Nanobody replacements against the ATP synthase epsilon chain

The target is the ATP synthase epsilon chain of Pelagibacter ubique.

Target sequence: MSEEFKIEIVNPEKSFLSKEDVTEVVVPAFEGEMGILKDHISIISFLKPGIIKIFSKSGEDNYYVEDGIVEFKNNNLSVLTSSIFNIKDIDKDKISELLTQAEENSKNSDITDQNKYLVDQKIDVLKTLN

Starting nanobody, numbered sequentially along the chain: QVQLVESGGGLVQAGGSLRLSCAASGRTSSIIAVGWFRQAQGKEREFVATIIWLFGRTYYTNSVKGRFTISRDDATNTVYLQMNSLKPEDTAIYYCAANTRRGRFNVAEPEYYDYWGQGTQVTVSS

Predicted complex (target, then binder):
């Protein structure tokens, strides 16, 4: 209890995950992986495609995300994301589908420099899962 | 390059309302957040409210919660600050500011905003 805090992950309108016995969360922030522990300073951070790692006494749970906002305040970690999958549940066919979509988006002539960076990061992460 | 132009300031009686506008132009697709700051005479610039483009998440300083509402119109690239139940202590120059850099972001700290408007005066008479 003394070293534990709460995480809530939402797909803007509904809860995806709520867990109260968390000891550390590692998020794929733009500056690099950022570890969050109890009593971490209040912060907002933007996520890039990558893996959220949730540590608790019961072990480690890993989730693939493509975007998001992380807010830590009052020992509550809130993650808002439009695209999240449990690594244990994602299969090769789904990874291949996501890769194909990302590679097509990377070729889109209307894509901004920032969005191309994010799509290329998504491709890199998805290749590590394949 | 992002340019920000504030409007909607003026003189209003206590208890009244004003709506400030912040019109953004230039490379507006790079904007990830727009906030309002205010500076009263003889005081430091202070945070009022911010809206983040992703999911439309909003933040307010405590003294304005319930009275001020920040909102955004994507079609016109304009951010609004609706100010209700105004008090004399709300008198200040109001500045619009934009953050275009992804990374760590403290909405209350001016250093995280890389573009600023020239400000609009709001005066609330007693």
């Amino acid at each position: 209890m003394s070293e534990e805090f709460k995480i809530e992950i939402v797909n803007p309108e509904k809860s995806f995950l709520s867990k109260e016995d968390v000891t550390e969360v590692v998020v794929p922030a733009f500056e690099g992986e950022m570890g969050i522990l109890k009593d971490h300073i209040s912060i907002i951070s933007f996520l890039k495609p990558g893996i959220i790692k949730i540590f608790s006494k019961s072990g480690e749970d890993n989730y693939y995300v493509e975007d998001g906002i992380v807010e830590f305040k009052n020992n509550n970690l809130s993650v808002l994301t439009s695209s999240i999958f449990n690594i244990k549940d994602i299969d090769k066919d789904k990874i291949s589908e996501l890769l194909t979509q990302a590679e097509e988006n990377s070729k889109n002539s209307d894509i901004t420099d920032q969005n191309k960076y994010l799509v290329d990061q998504k491709i890199d992460v998805l290749k590590t899962l394949n | 390059q992002v340019q920000l132009v504030e409007s909607g300031g003026g003189l209003v009686q206590a208890g009244g309302s004003l709506r400030l506008s912040c019109a953004a132009s230039g490379r507006t697709s790079s904007i990830i957040a727009v906030g309002w700051f205010r500076q009263a005479q003889g005081k430091e610039r202070e945070f009022v409210a911010t809206i983040i483009w992703l999911f439309g998440r909003t933040y307010y300083t405590n003294s304005v919660k319930g009275r001020f509402t920040i909102s955004r119109d994507d079609a016109t690239n304009t951010v609004y600050l609706q100010m209700n139940s105004l008090k004399p202590e709300d008198t200040a120059i109001y500045y619009c500011a934009a953050n275009t850099r992804r990374g760590r972001f403290n909405v209350a700290e001016p250093e995280y905003y890389d573009y600023w408007g020239q400000g609009t005066q709001v005066t609330v008479s007693s």

Every structure here, and every gain, loss or tie, is computed rather than measured.

Q: Judge the Y59K candidate: does predicted binding drop?

A: Yes, it drops. In the starting design, our first baseline, Y59 of the binder's CDR2 lies against target I44 and E71. Lysine could in principle pair with that glutamate, yet the candidate cannot be placed reliably. The broad ring probably matters more here than a positive charge.

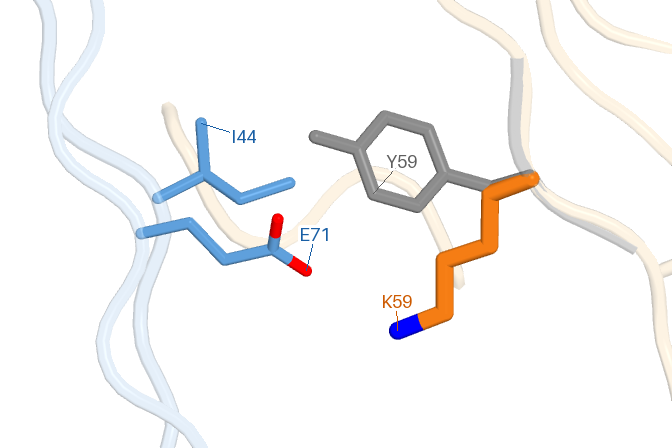
Y59K laid onto the earlier pose near target I44 and E71, with the old side chain gray, the new one orange and target residues blue. Each close-up shows one of several predicted models, with close polar atoms joined by dashes; the text goes by what most predictions agree on, which may be fewer bonds.

Q: True or false: L54K+R57K+N106E is expected to outperform the baseline.

A: False, the two roughly tie. In CDR2, K54 trades leucine's contact with target G68 and I69 for a salt bridge to D67. K57 keeps arginine's bridge to target E71 but loses L80, while position 106 in CDR3 makes no lasting contact either way. Gains and losses may cancel, and the baseline stays.

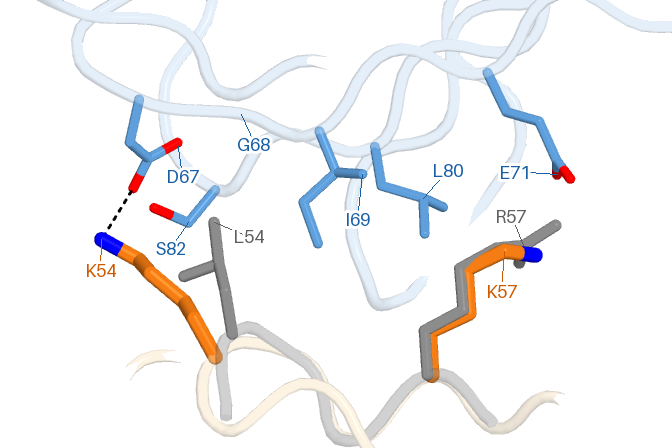
L54K and R57K with target D67, G68, I69, E71 and L80.

Q: Does N99H+R102P+Y112E do anything to predicted binding?

A: Yes, it strengthens it, and this becomes the baseline. Among these CDR3 positions, only 102 holds steady contact: arginine meets target F30, and proline adds Q114 in a target helix. Proline may suit the aromatic surface and stiffen the loop, but the credit belongs to the set as a whole.

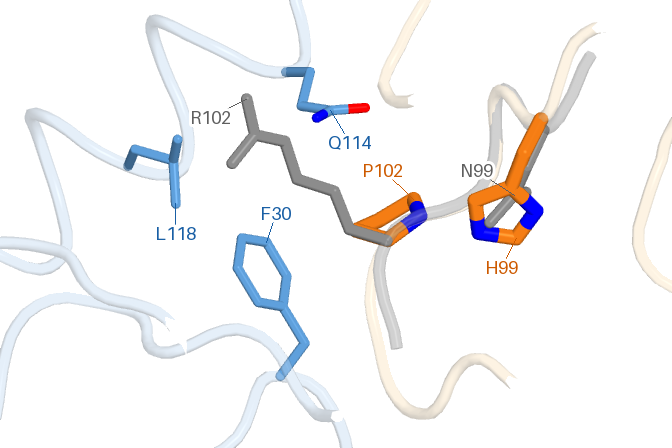
R102P and N99H with target F30, Q114 and L118.

Q: What is the predicted verdict on F55V: a help, a hindrance or neither?

A: A large hindrance. The binder's F55 in CDR2 spreads over target P12, I69, L80, T81 and S82, and with valine no dependable binding position emerges. Valine is hydrophobic too, but probably too short to cover this patch.

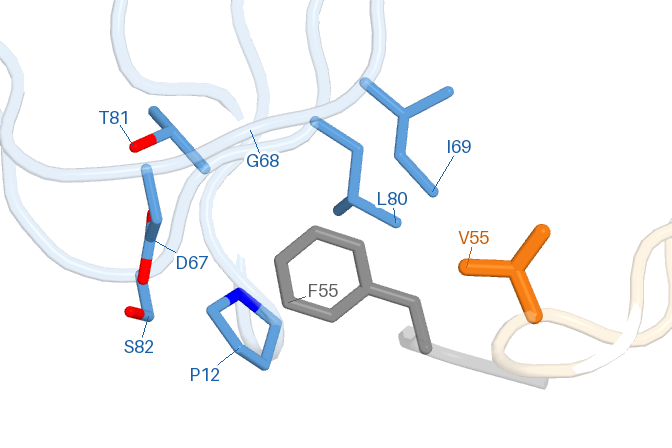
F55V with target P12, I69, L80, T81 and S82.

Q: Does the F105D candidate gain or lose predicted affinity against the baseline?

A: It loses a great deal. F105 in CDR3 forms a backbone-to-backbone hydrogen bond with target I44 and rests against F46, both in a strand. With aspartate, the complex is left uncertain. Burying a charge beside these nonpolar residues is likely to be costly.

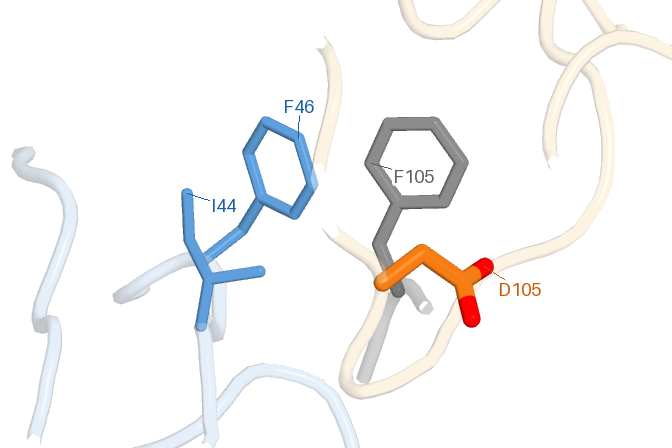
F105D with target I44 and F46.

Q: Judge L54F+R57Y+Y59D: does modelled binding drop?

A: Yes, steeply, and no trustworthy arrangement remains. The original binder residues meet target G68 and I69 (L54), E71 (R57), and I44 and E71 (Y59). Tyrosine cannot form the salt bridge of R57, and D59 would put a negative charge near the target's E71. Either could hurt, but this candidate does not separate the replacements.

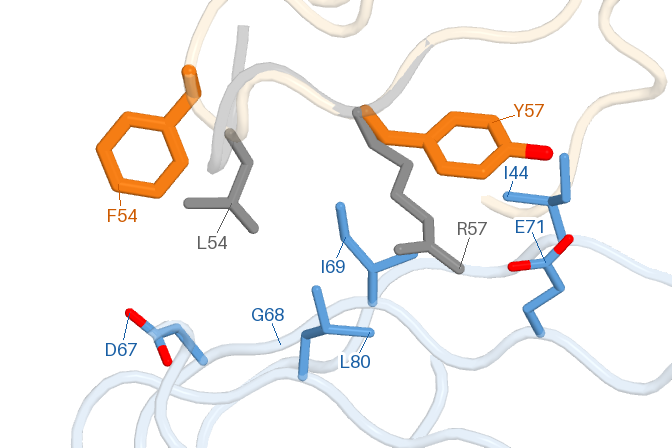
R57Y and L54F laid onto the earlier pose near target D67, G68, I69, E71 and L80.

Q: True or false: I32L is predicted to beat the baseline.

A: True, and it becomes the new baseline. This CDR1 position touches target F46 with either side chain. Elsewhere, the binder's G103 gains a backbone-to-backbone hydrogen bond with F46, while P102 lets go of target Q114. Leucine's different branching may let CDR3 settle closer to the target strand.

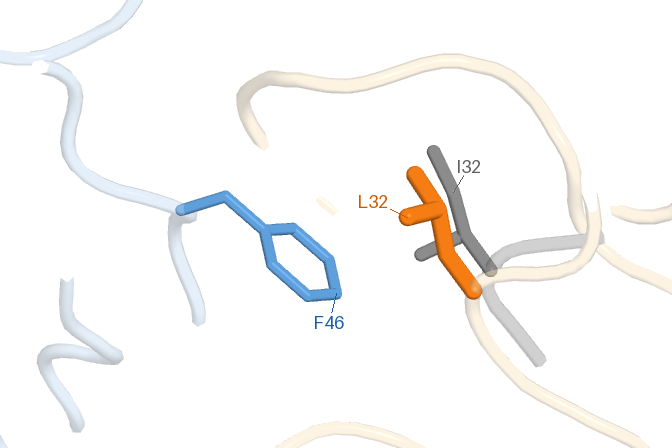
I32L with target F46.

Q: Does F55P+G103L+F105V have any effect on computed binding?

A: Yes, it weakens it greatly, leaving no convincing complex. The binder gives up the F55 ring over target P12 and L80 to S82, and the F105 ring against target F46. It also adds bulk at G103, where its backbone bonds to F46. Each is a plausible cause, and their shares are unknown.

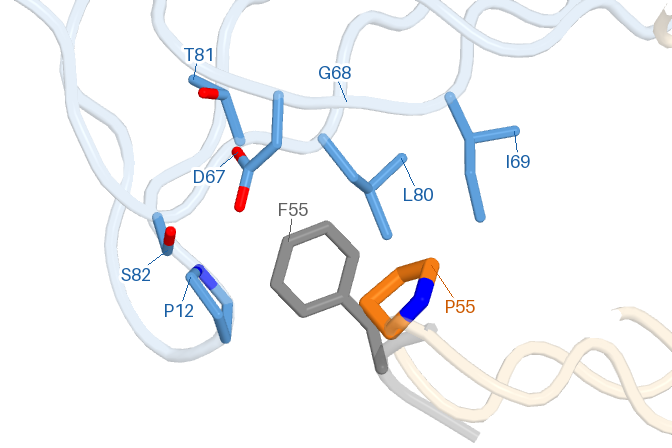
F55P laid onto the earlier pose near target P12, L80, T81 and S82.

Q: Is F55G expected to be a help, a hindrance or neither?

A: A severe hindrance. Where phenylalanine covers target P12, L80, T81 and S82, glycine only grazes L80. The binder's L54 also loses target I69, and a new contact between binder H99 and target F46 does not compensate. Removing the ring presumably leaves the patch unfilled.

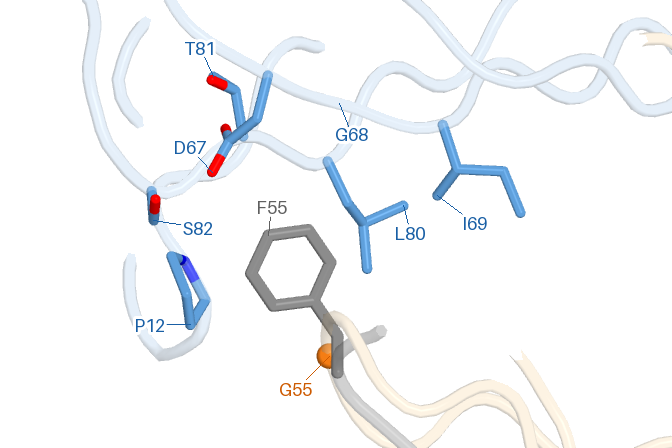
F55G with target P12, I69, L80, T81 and S82.

Q: Compared with the baseline, does F55A gain or lose modelled affinity?

A: It loses heavily. Alanine keeps contact with target L80 but not P12, T81 or S82, and the binder's L54 leaves target I69 and picks up D67. Together with valine and glycine, this suggests that position 55 needs a large side chain.

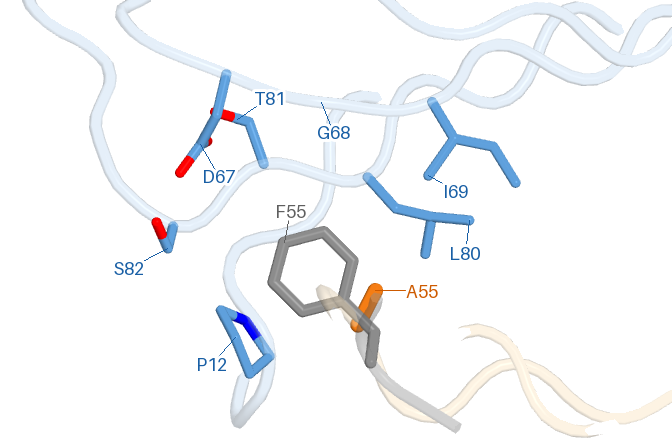
F55A with target P12, D67, I69, L80, T81 and S82.

Q: Judge the L54F candidate: does predicted binding drop?

A: No, it holds about steady, and the baseline is kept. Phenylalanine retains leucine's contacts with target G68 and I69 and extends to D67, L80 and T81, while binder R57 gains target I69. Wider contact brings no clear benefit. The tie does suggest that R57Y, Y59D or both drove the earlier loss with L54F+R57Y+Y59D.

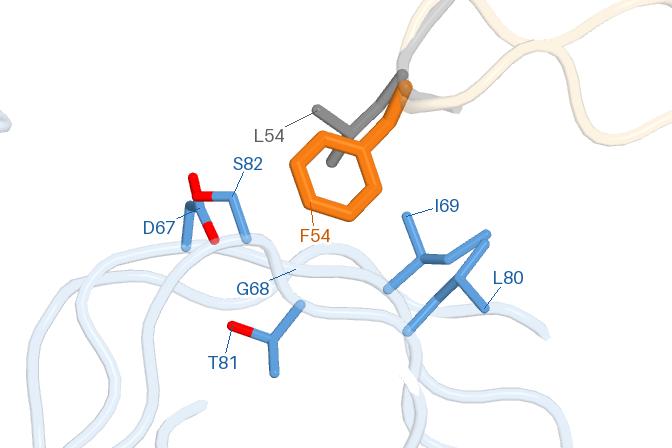
L54F with target D67, G68, I69, L80 and T81.

Q: True or false: L54P+P102R+F105L is expected to outperform the baseline.

A: False, it underperforms. The binder's P54 loses target G68 and only brushes I69. R102 still meets target F30, and L105 preserves both the backbone bond to I44 and the contact with F46. The clearest loss of contact is at 54, though the other replacements may contribute.

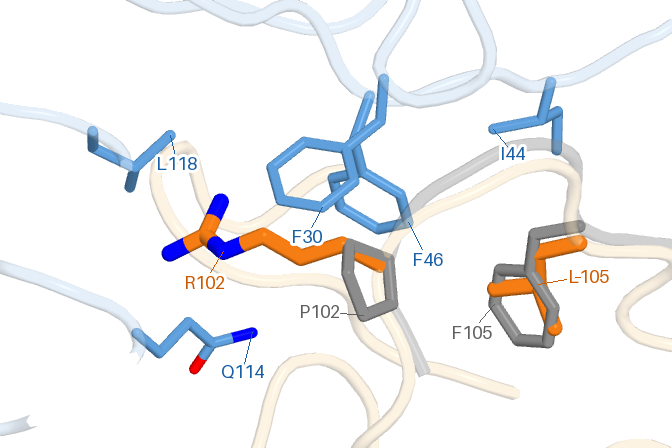
P102R and F105L with target F30, I44 and F46.

Q: Does R104Y change predicted binding at all?

A: Yes, it weakens it. R104 in CDR3 has a hydrogen bond to target E31 that involves the backbone, whereas tyrosine lies against target I43 instead. The neighbouring bond from binder G103 to target F46 also disappears. Arginine may hold the loop in register, perhaps helped by the acidic surroundings of E31.

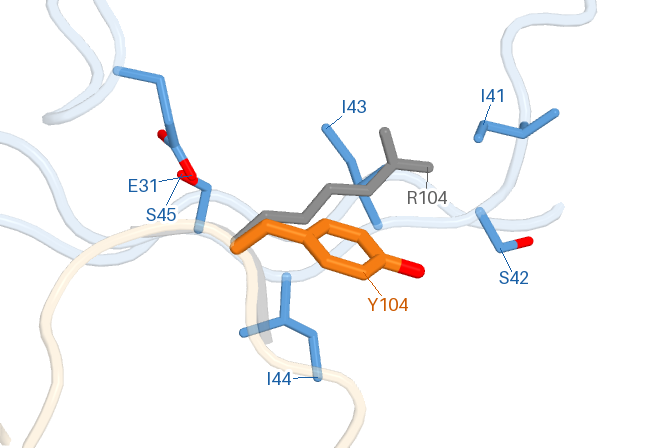
R104Y with target E31 and I43.

Q: What do the predictions make of L54P alone: a help, a hindrance or neither?

A: A hindrance. Proline keeps target I69 and exchanges G68 for F46, while binder R104 loses its bond to target E31. Proline's constrained backbone may reshape CDR2 and shift the binder. This replacement could also account for the loss with L54P+P102R+F105L.

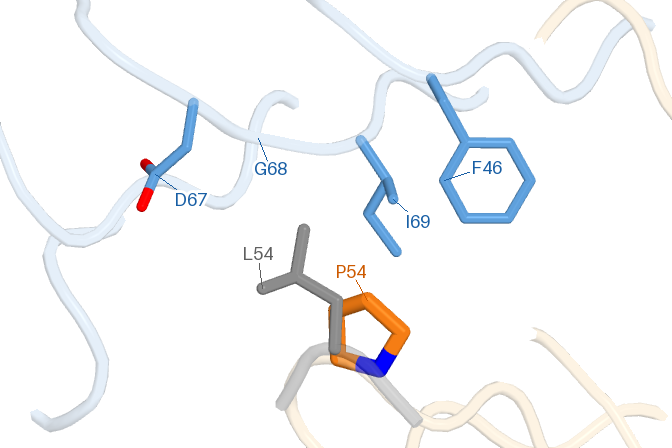
L54P with target F46, G68 and I69.

Q: Does L54K alone gain or lose computed affinity against the baseline?

A: It gains, and is carried forward. Lysine forms a salt bridge with D67 in a target loop. The binder's F55 takes over target G68 and I69 from the departed leucine, while releasing S82. A charge pair thus seems to be added with the patch still covered. The earlier tie involving L54K had other replacements and a different baseline, so its cause stays open.

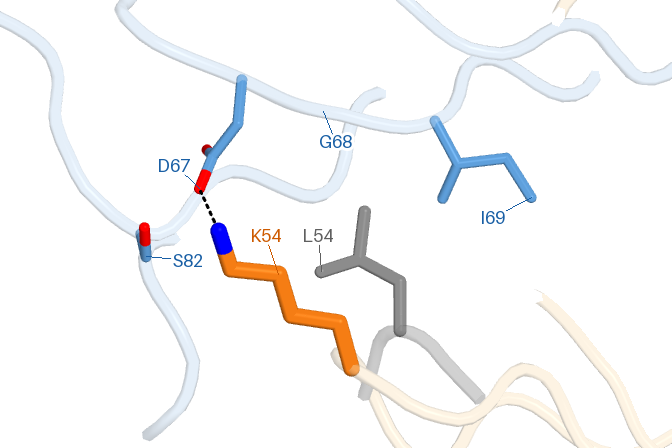
L54K with target D67, G68, I69 and S82.

Q: Judge the G103E candidate: does expected binding drop?

A: Yes, sharply. The binder's G103 bonds backbone to backbone with target F46, but glutamate loses that bond and makes only faint contact with E31 and F46. A side chain may obstruct the close approach, and this one also brings a negative charge toward the target's E31.

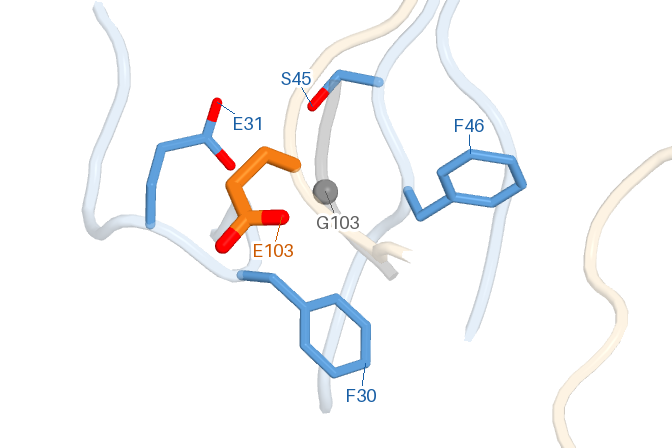
G103E with target F30, E31, S45 and F46.

Q: True or false: Y59G+G103S+V107G is predicted to outperform the baseline.

A: False, it falls far short. The binder's G59 gives up target I44 and E71, and G107 loses valine's slight touch on I44. S103, like glutamate, lacks the backbone bond to target F46, hinting that even a small neutral side chain fits poorly. The separate effects cannot be untangled.

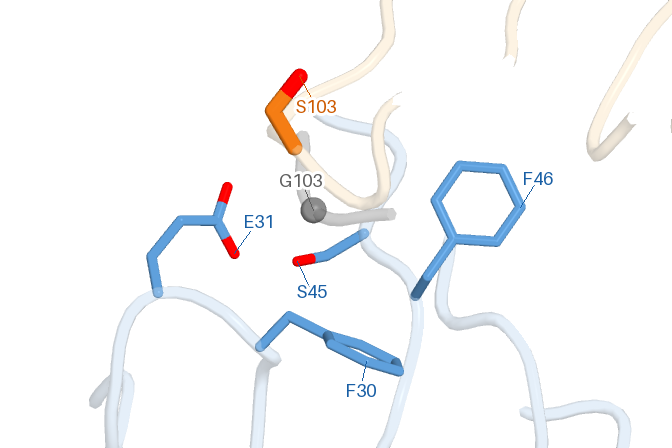
G103S with target F30, E31, S45 and F46.

The best design overall carries I32L+L54K+N99H+R102P+Y112E. It is predicted to bind far better than the start, with a confidently modelled interface.

Final sequence: QVQLVESGGGLVQAGGSLRLSCAASGRTSSILAVGWFRQAQGKEREFVATIIWKFGRTYYTNSVKGRFTISRDDATNTVYLQMNSLKPEDTAIYYCAAHTRPGRFNVAEPEEYDYWGQGTQVTVSS

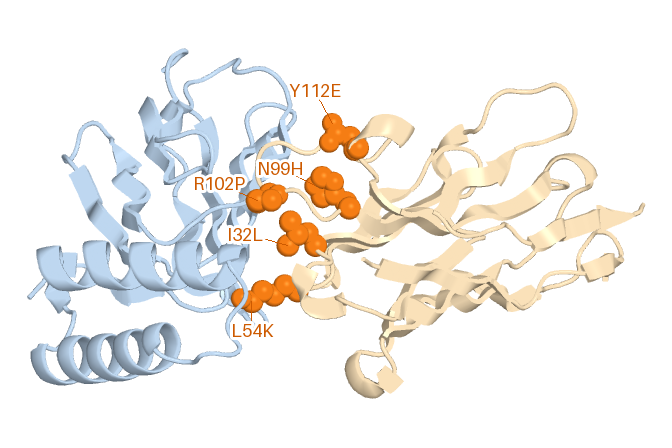
The whole final complex, with the target pale blue, the binder pale orange and side chains that differ from the start as orange spheres.

The predictions favor a binder that runs its CDR3 backbone along the target strand at I44 and F46. That calls for glycine at binder 103 and a sizeable hydrophobic residue at 105, with phenylalanine the best supported. Binder L32 and I52 add nonpolar contact around target F46, and R104 bonds to target E31. Proline at binder 102 sits against target F30, although its benefit is seen only together with H99 and E112.

In CDR2, the predictions favor the large ring of F55 over target G68, I69, L80 and T81, and the ring of Y59 against target I44 and E71. Between and beside these rings, positive side chains meet the target's acids, binder K54 pairing with D67 and R57 with E71.

They argue against shrinking binder 55, removing the ring at 59, adding a side chain at 103, or placing proline at 54, tyrosine at 104 or aspartate at 105. Extra contact alone, as with phenylalanine at 54, need not improve predicted binding.